Researcher: The target is a sulfurtransferase from Bacillaceae: MVFYILIAAIITFYSYQRYAPVLGVYKVNDYSVFEKEFILDLRDYQTTAKEPINNSINIPYAYLKRFYKEIPTNKLMIIATDSVEKNLAIRFLIKKKFKVTGYLIKVNLKN

The starting design is a 79-residue minibinder: SKEEIIKFIEKAYKKFLKRYEKAKKKGYSDAQLLTLFFIFLMAVEAFIIYQLGKELGDEELMELGKEFLEFTKEAAKRQ

A model of the two together, with the target as the first chain:
Amino acid sequence: MVFYILIAAIITFYSYQRYAPVLGVYKVNDYSVFEKEFILDLRDYQTTAKEPINNSINIPYAYLKRFYKEIPTNKLMIIATDSVEKNLAIRFLIKKKFKVTGYLIKVNLKN
Amino acid sequence: SKEEIIKFIEKAYKKFLKRYEKAKKKGYSDAQLLTLFFIFLMAVEAFIIYQLGKELGDEELMELGKEFLEFTKEAAKRQ
Repeated sequence: MVFYILIAAIITFYSYQRYAPVLGVYKVNDYSVFEKEFILDLRDYQTTAKEPINNSINIPYAYLKRFYKEIPTNKLMIIATDSVEKNLAIRFLIKKKFKVTGYLIKVNLKN
Repeated sequence: SKEEIIKFIEKAYKKFLKRYEKAKKKGYSDAQLLTLFFIFLMAVEAFIIYQLGKELGDEELMELGKEFLEFTKEAAKRQ
């Protein structure tokens, strides 16, 4: 009994962090809507070096927990590579007292 | 006890329904409303863990249940 409820709780907690959308944070199609908002780009360095974005900082998601203090504002939009990364990043940022107003899904430039 | 768990589930379900109806009126999609259901499930699971710890006299299990309850409360506040 205890074994099964612990497994269920772990699965529910894990699934919540990754798959439950954060209410009040909206998908946008183009970052031009947020021209006055600061952008956190979670894509890899090679992608952002080839695609510079004004008013932004690039911190690949793998490094976000280490370098989030370098973000110069507390109100921002994010660019993430997929929905799971988006959910995890938004939850981390909100925990650190950031206000995330929107997100954009955009893949890394692989080629 | 079973009675305490049943009362908790009923109370948590009523809170979930109220939050669900409010969010639906604000125009949230079914996918966005899934978050509220996760919060309900986490609350129920956390309370069951706590009650089992209490029933077994297992302080570590009771503390784990309390930690999950606190996480669930914080998650609910952010919605």

Where do they meet?

Modeller: Binder helices 2 and 3 lie along the target's largely hydrophobic N-terminal helix, from Val2 to Tyr16, and the binder continues onto the loop bearing Ala20, Pro21 and Leu23. Every structure and binding effect here is computed, not measured.

Researcher: What do the binder replacements Ala31Gly and Phe38Tyr do?

Modeller: Their predicted effect is positive, making this mutant the current lead. In helix 2, Tyr38 keeps the ring against target Tyr16 and Ala20, gives up Thr12 and adds a hydrogen bond to Ser15. Binder Leu41 now meets Thr12, while Gly31, like alanine, only grazes target Pro21. Either replacement could be responsible.

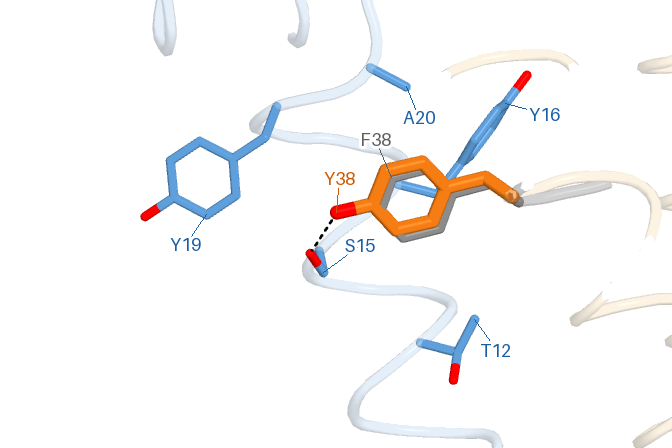
Phe38Tyr near Ser15, Tyr16 and Ala20, with the old side chain gray, the new one orange and target residues blue. Dashes in these pictures mark polar contacts in a single prediction; a bond that most other predictions lack is treated as absent in the text.

Researcher: And Gly31Val with Gln79Ala?

Modeller: The predicted effect is strongly negative, and no reliable complex emerges. Valine may crowd target Pro21, while alanine removes the terminal side chain that rested on target Leu23.

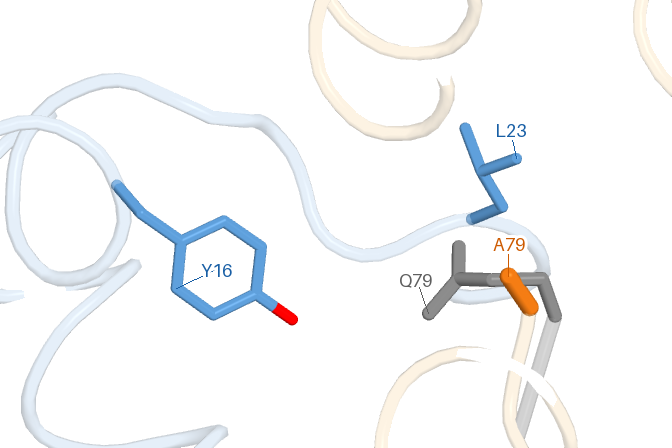
Gln79Ala, overlaid on the earlier pose, near target Tyr16 and Leu23.

Researcher: What about Ile39Met and Leu64His?

Modeller: Strongly negative in the prediction, with no trustworthy pose. The original residues only brush target Tyr16 and Leu6, so contacts explain little. Polar histidine might disturb the binder's own packing.

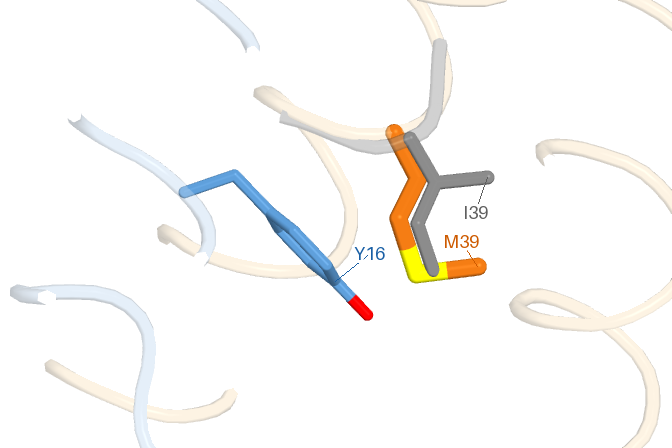
Ile39Met, overlaid on the earlier pose, near target Tyr16.

Researcher: How do Gln32Asp and Glu67Asp fare?

Modeller: They have a positive predicted effect, and both enter the current lead. Asp32 lies against target Leu23 as glutamine did, and position 67 in helix 3 has no lasting target contact either way. The contacts leave the gain unexplained.

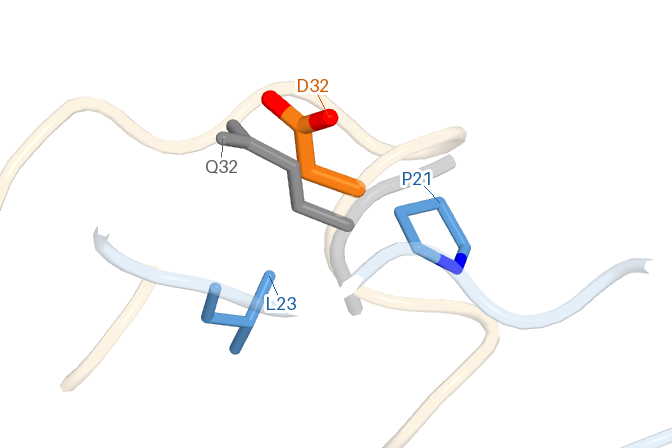
Gln32Asp near target Pro21 and Leu23.

Researcher: Ala43Arg with Ile48Leu?

Modeller: The predicted effect is negative. Leu48 still meets target Ile5 and Arg43 makes no stable target contact, but binder Phe68 leaves target Ala9. A small packing shift is possible.

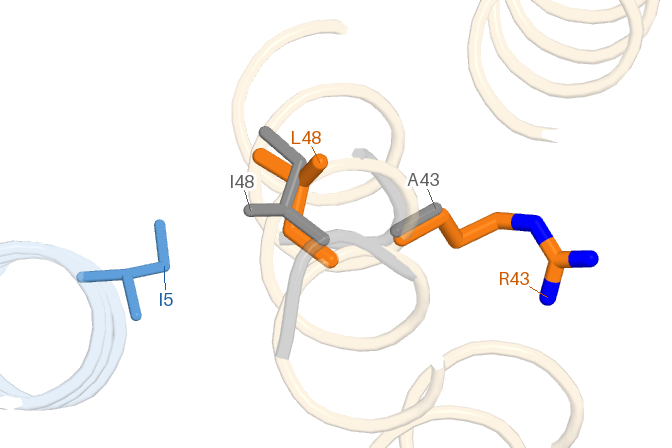
Ile48Leu and Ala43Arg, with target Ile5.

Researcher: What happens with Thr35Phe and Leu41His?

Modeller: A large negative effect is predicted, without a dependable pose. Thr35 sits against target Ala20 and hydrogen-bonds to the Pro21 backbone, which phenylalanine's side chain cannot do. Histidine also replaces a hydrophobic contact with target Thr12.

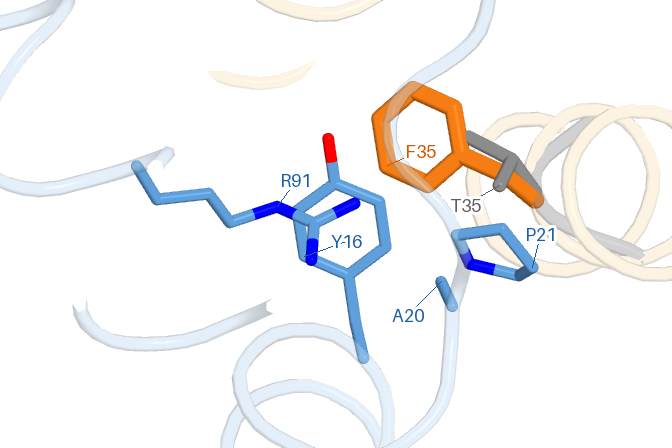
Thr35Phe, overlaid on the earlier pose, near target Ala20 and Pro21.

Researcher: And Thr35Ile with Tyr38Val?

Modeller: The prediction is strongly negative, and the placement is uncertain. Both hydroxyls that bonded to the target, at Pro21 and Ser15, disappear. Valine is probably also too short to cover target Tyr16 and Ala20.

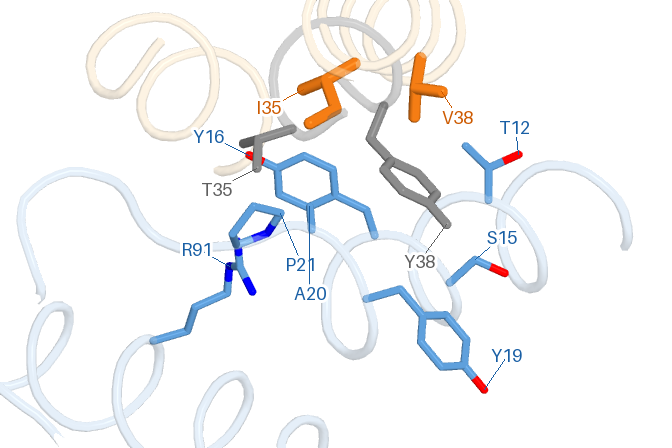
Tyr38Val and Thr35Ile near target Ser15, Tyr16, Ala20 and Pro21.

Researcher: What of Leu33Tyr and Leu34Thr?

Modeller: Here the predicted effect is negative. Leu33 grazed target Leu23, and Leu34 grazed Tyr19 and Pro21, but neither new residue holds a contact. Even light hydrophobic cover may help at this edge.

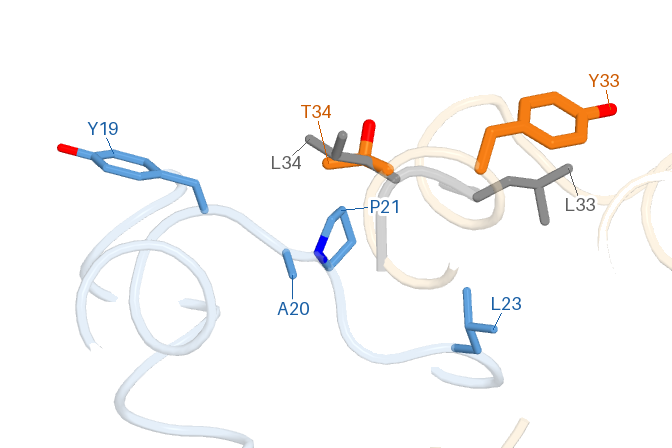
Leu34Thr and Leu33Tyr near target Tyr19, Pro21 and Leu23.

Researcher: Leu34Ile with Tyr38Phe?

Modeller: The predicted effect is neutral, so the current lead stays. Phe38 loses the hydrogen bond but still covers target Ser15, Tyr16 and Ala20. Ile34 brushes target Ala20 and Pro21, and binder Ile39 settles against Tyr16. This suggests the ring matters more than its hydroxyl.

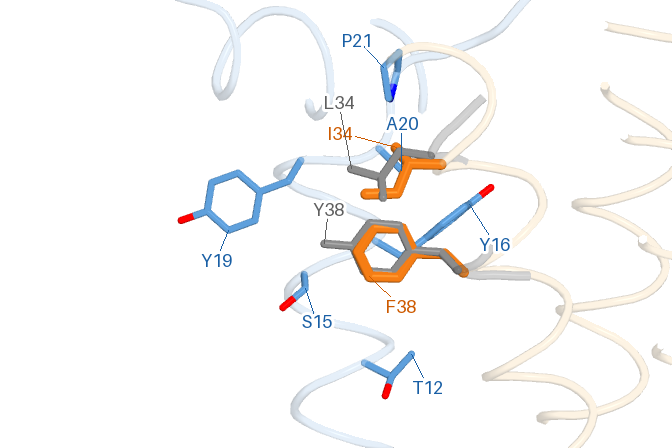
Tyr38Phe and Leu34Ile near target Ser15, Tyr16, Ala20 and Pro21.

Researcher: How about Asp32Glu and Tyr38Gln?

Modeller: Their predicted effect is strongly negative, leaving no credible pose. Glutamine can form hydrogen bonds but lacks a broad face for target Tyr16 and Ala20. The longer acid beside target Leu23 may contribute too.

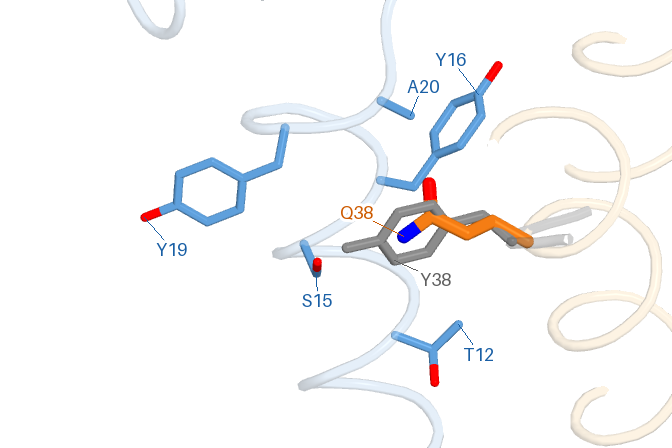
Tyr38Gln near target Ser15, Tyr16 and Ala20.

Researcher: Asp32Phe and Met42Ile?

Modeller: The modelled effect is sharply negative. Phe32 keeps the contact with target Leu23. However, Met42 spanned target Thr12, Phe13 and Tyr16, whereas the shorter, branched isoleucine reaches only Tyr16. That lost reach is a plausible cause.

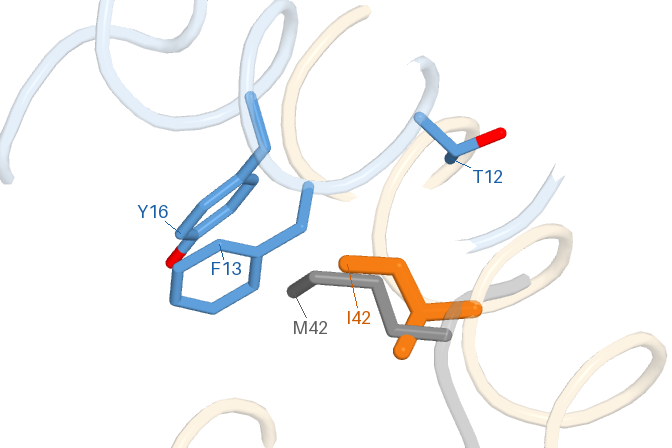
Met42Ile near target Thr12, Phe13 and Tyr16.

Researcher: What comes of Tyr28Trp and Leu56Glu?

Modeller: The predicted effect is positive, and this mutant becomes the current lead. In the binder's loop, Trp28 stays on target Leu23 but loses tyrosine's hydrogen bond to the Gly24 backbone. Binder Thr35 now meets Leu23 too, and Glu56, like leucine, only skims target Val2. Fuller enclosure of Leu23 may be the benefit, though neither replacement is isolated.

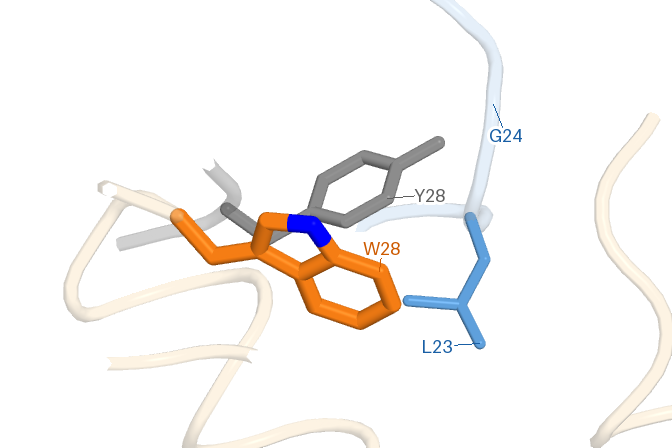
Tyr28Trp near target Leu23 and Gly24.

Researcher: And Thr35Arg with Leu52Ile?

Modeller: A strongly negative effect is predicted. Arg35 still touches target Ala20 and Leu23 but loses the bond to Pro21, and Ile52 keeps target Val2 but drops Met1. Binder Met42 also leaves Thr12 and Phe13, hinting at a shift along the interface.

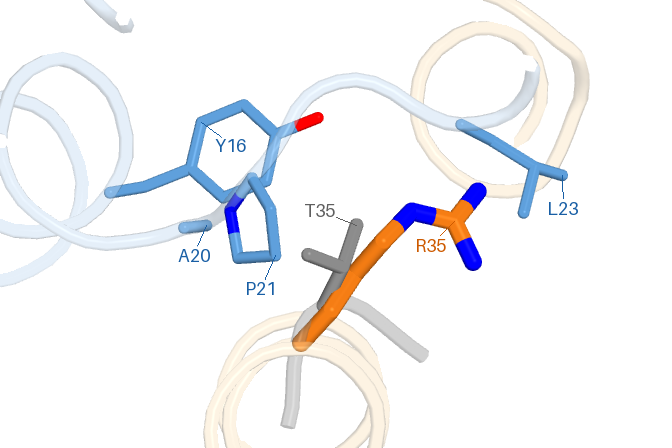
Thr35Arg near target Ala20, Pro21 and Leu23.

Researcher: Glu45Lys with Lys77Ala?

Modeller: Strongly negative, by prediction, with no convincing complex. Glu45 lies against target Ile5 and Ala9 and hydrogen-bonds to Thr12, whereas lysine reverses the charge and cannot accept that bond. Lys77 only skimmed target Leu23, making position 45 the likelier cause.

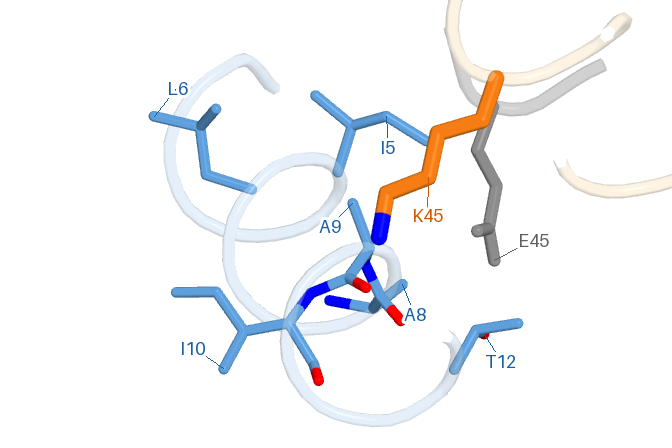
Glu45Lys, overlaid on the earlier pose, near target Ile5, Ala9 and Thr12.

Researcher: What about Glu45Gln and Ala75Ile?

Modeller: The predicted effect is negative. Gln45 keeps glutamate's contacts and adds a hydrogen bond to the target's Ala8 backbone. Ile75 presses against target Tyr16, but binder Phe71 loses that residue and Thr35 loses Ala20. The added bulk may displace existing packing.

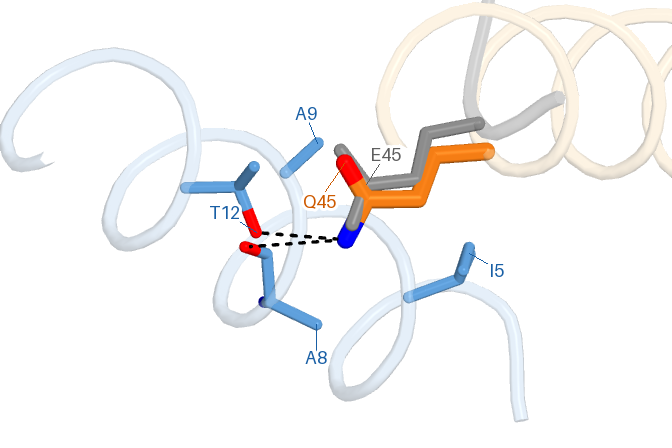
Glu45Gln near target Ile5, Ala8, Ala9 and Thr12.

Researcher: Gly31Val with Glu56Arg?

Modeller: This pair has a large negative predicted effect. Val31 and Arg56 make firmer contact with target Pro21 and Val2 respectively, yet binder Thr35 loses Leu23. Both Val31 mutants fare badly, suggesting little room beside Pro21.

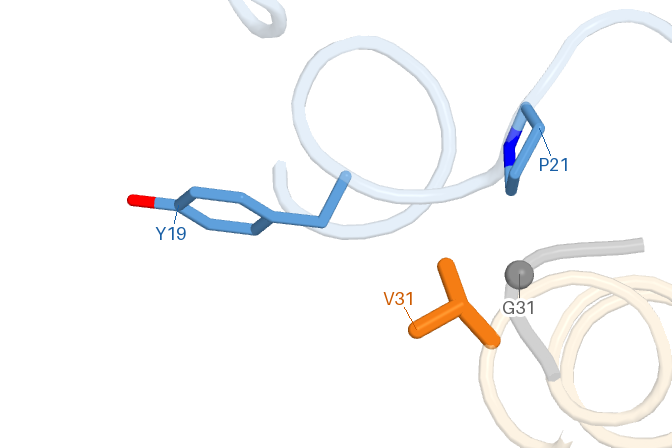
Gly31Val near target Tyr19 and Pro21.

Researcher: Glu56Trp and Arg78Leu?

Modeller: The predicted effect is about neutral, leaving the current lead in place. Trp56 rests on target Val2, while Leu78, in the binder's tail, trades a hydrogen bond to target Tyr26 for contact with Leu23 and Gly24. These changes may offset each other.

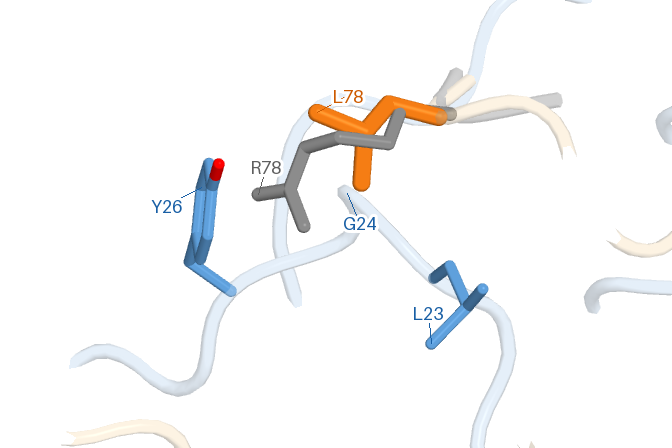
Arg78Leu near target Leu23, Gly24 and Tyr26.

Researcher: And Tyr38Met with Phe68Leu?

Modeller: The predicted effect is strongly negative. Met38 touches target Ser15 and Tyr16 but loses Ala20 and the hydrogen bond. Leu68 gains firmer contact with target Phe13, while binder Thr35 leaves Ala20 and Met42 leaves Thr12. A flexible chain seems a poor substitute for the ring at 38.

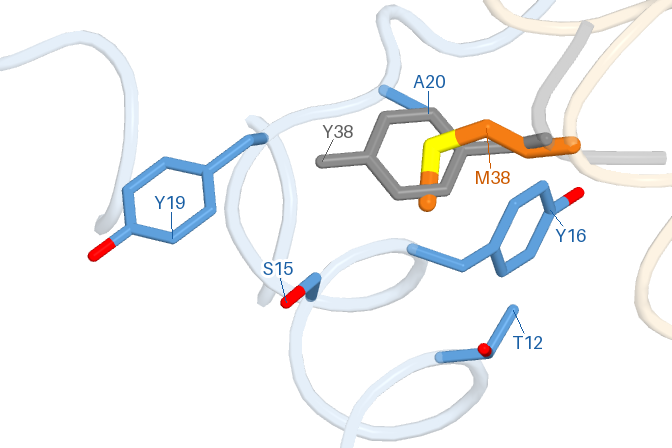
Tyr38Met near target Ser15, Tyr16 and Ala20.

Researcher: Which design is best overall?

Modeller: The one carrying Tyr28Trp, Ala31Gly, Gln32Asp, Phe38Tyr, Leu56Glu and Glu67Asp. Its predicted binding is far better than the starting design's, with a confidently modelled interface. Its sequence is: SKEEIIKFIEKAYKKFLKRYEKAKKKGWSDGDLLTLFYIFLMAVEAFIIYQLGKEEGDEELMELGKDFLEFTKEAAKRQ

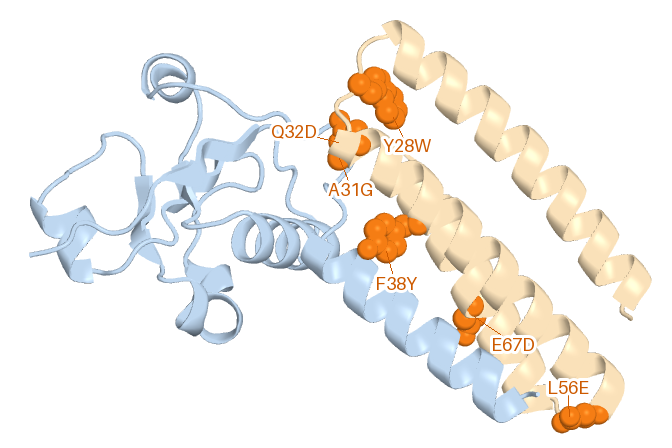
The final complex, with the target pale blue, the binder pale orange and side chains that differ from the start as orange spheres.

Researcher: What does this target want from a binder?

Modeller: The predictions favor a continuous, mostly hydrophobic face along the target helix. Binder Ile48, Ile49, Leu52 and Leu61 cover target Met1 to Leu6, while Leu41, long flexible Met42 and aromatic Phe71 cover Thr12, Phe13 and Tyr16. Position 38 appears to need a ring, either tyrosine or phenylalanine. Glu45 supplies a hydrogen bond to target Thr12, and small, polar Thr35 supplies one to the Pro21 backbone. At the target loop, the favored arrangement has Trp28 and Asp32 around Leu23, with a tiny residue at 31.

Because replacements come in pairs, individual blame is tentative. Still, the predictions argue against bulk at 31 or 35, non-aromatic residues at 38, a shorter branched chain at 42 and a positive charge at 45. Extra contacts are not enough when the existing packing gives way.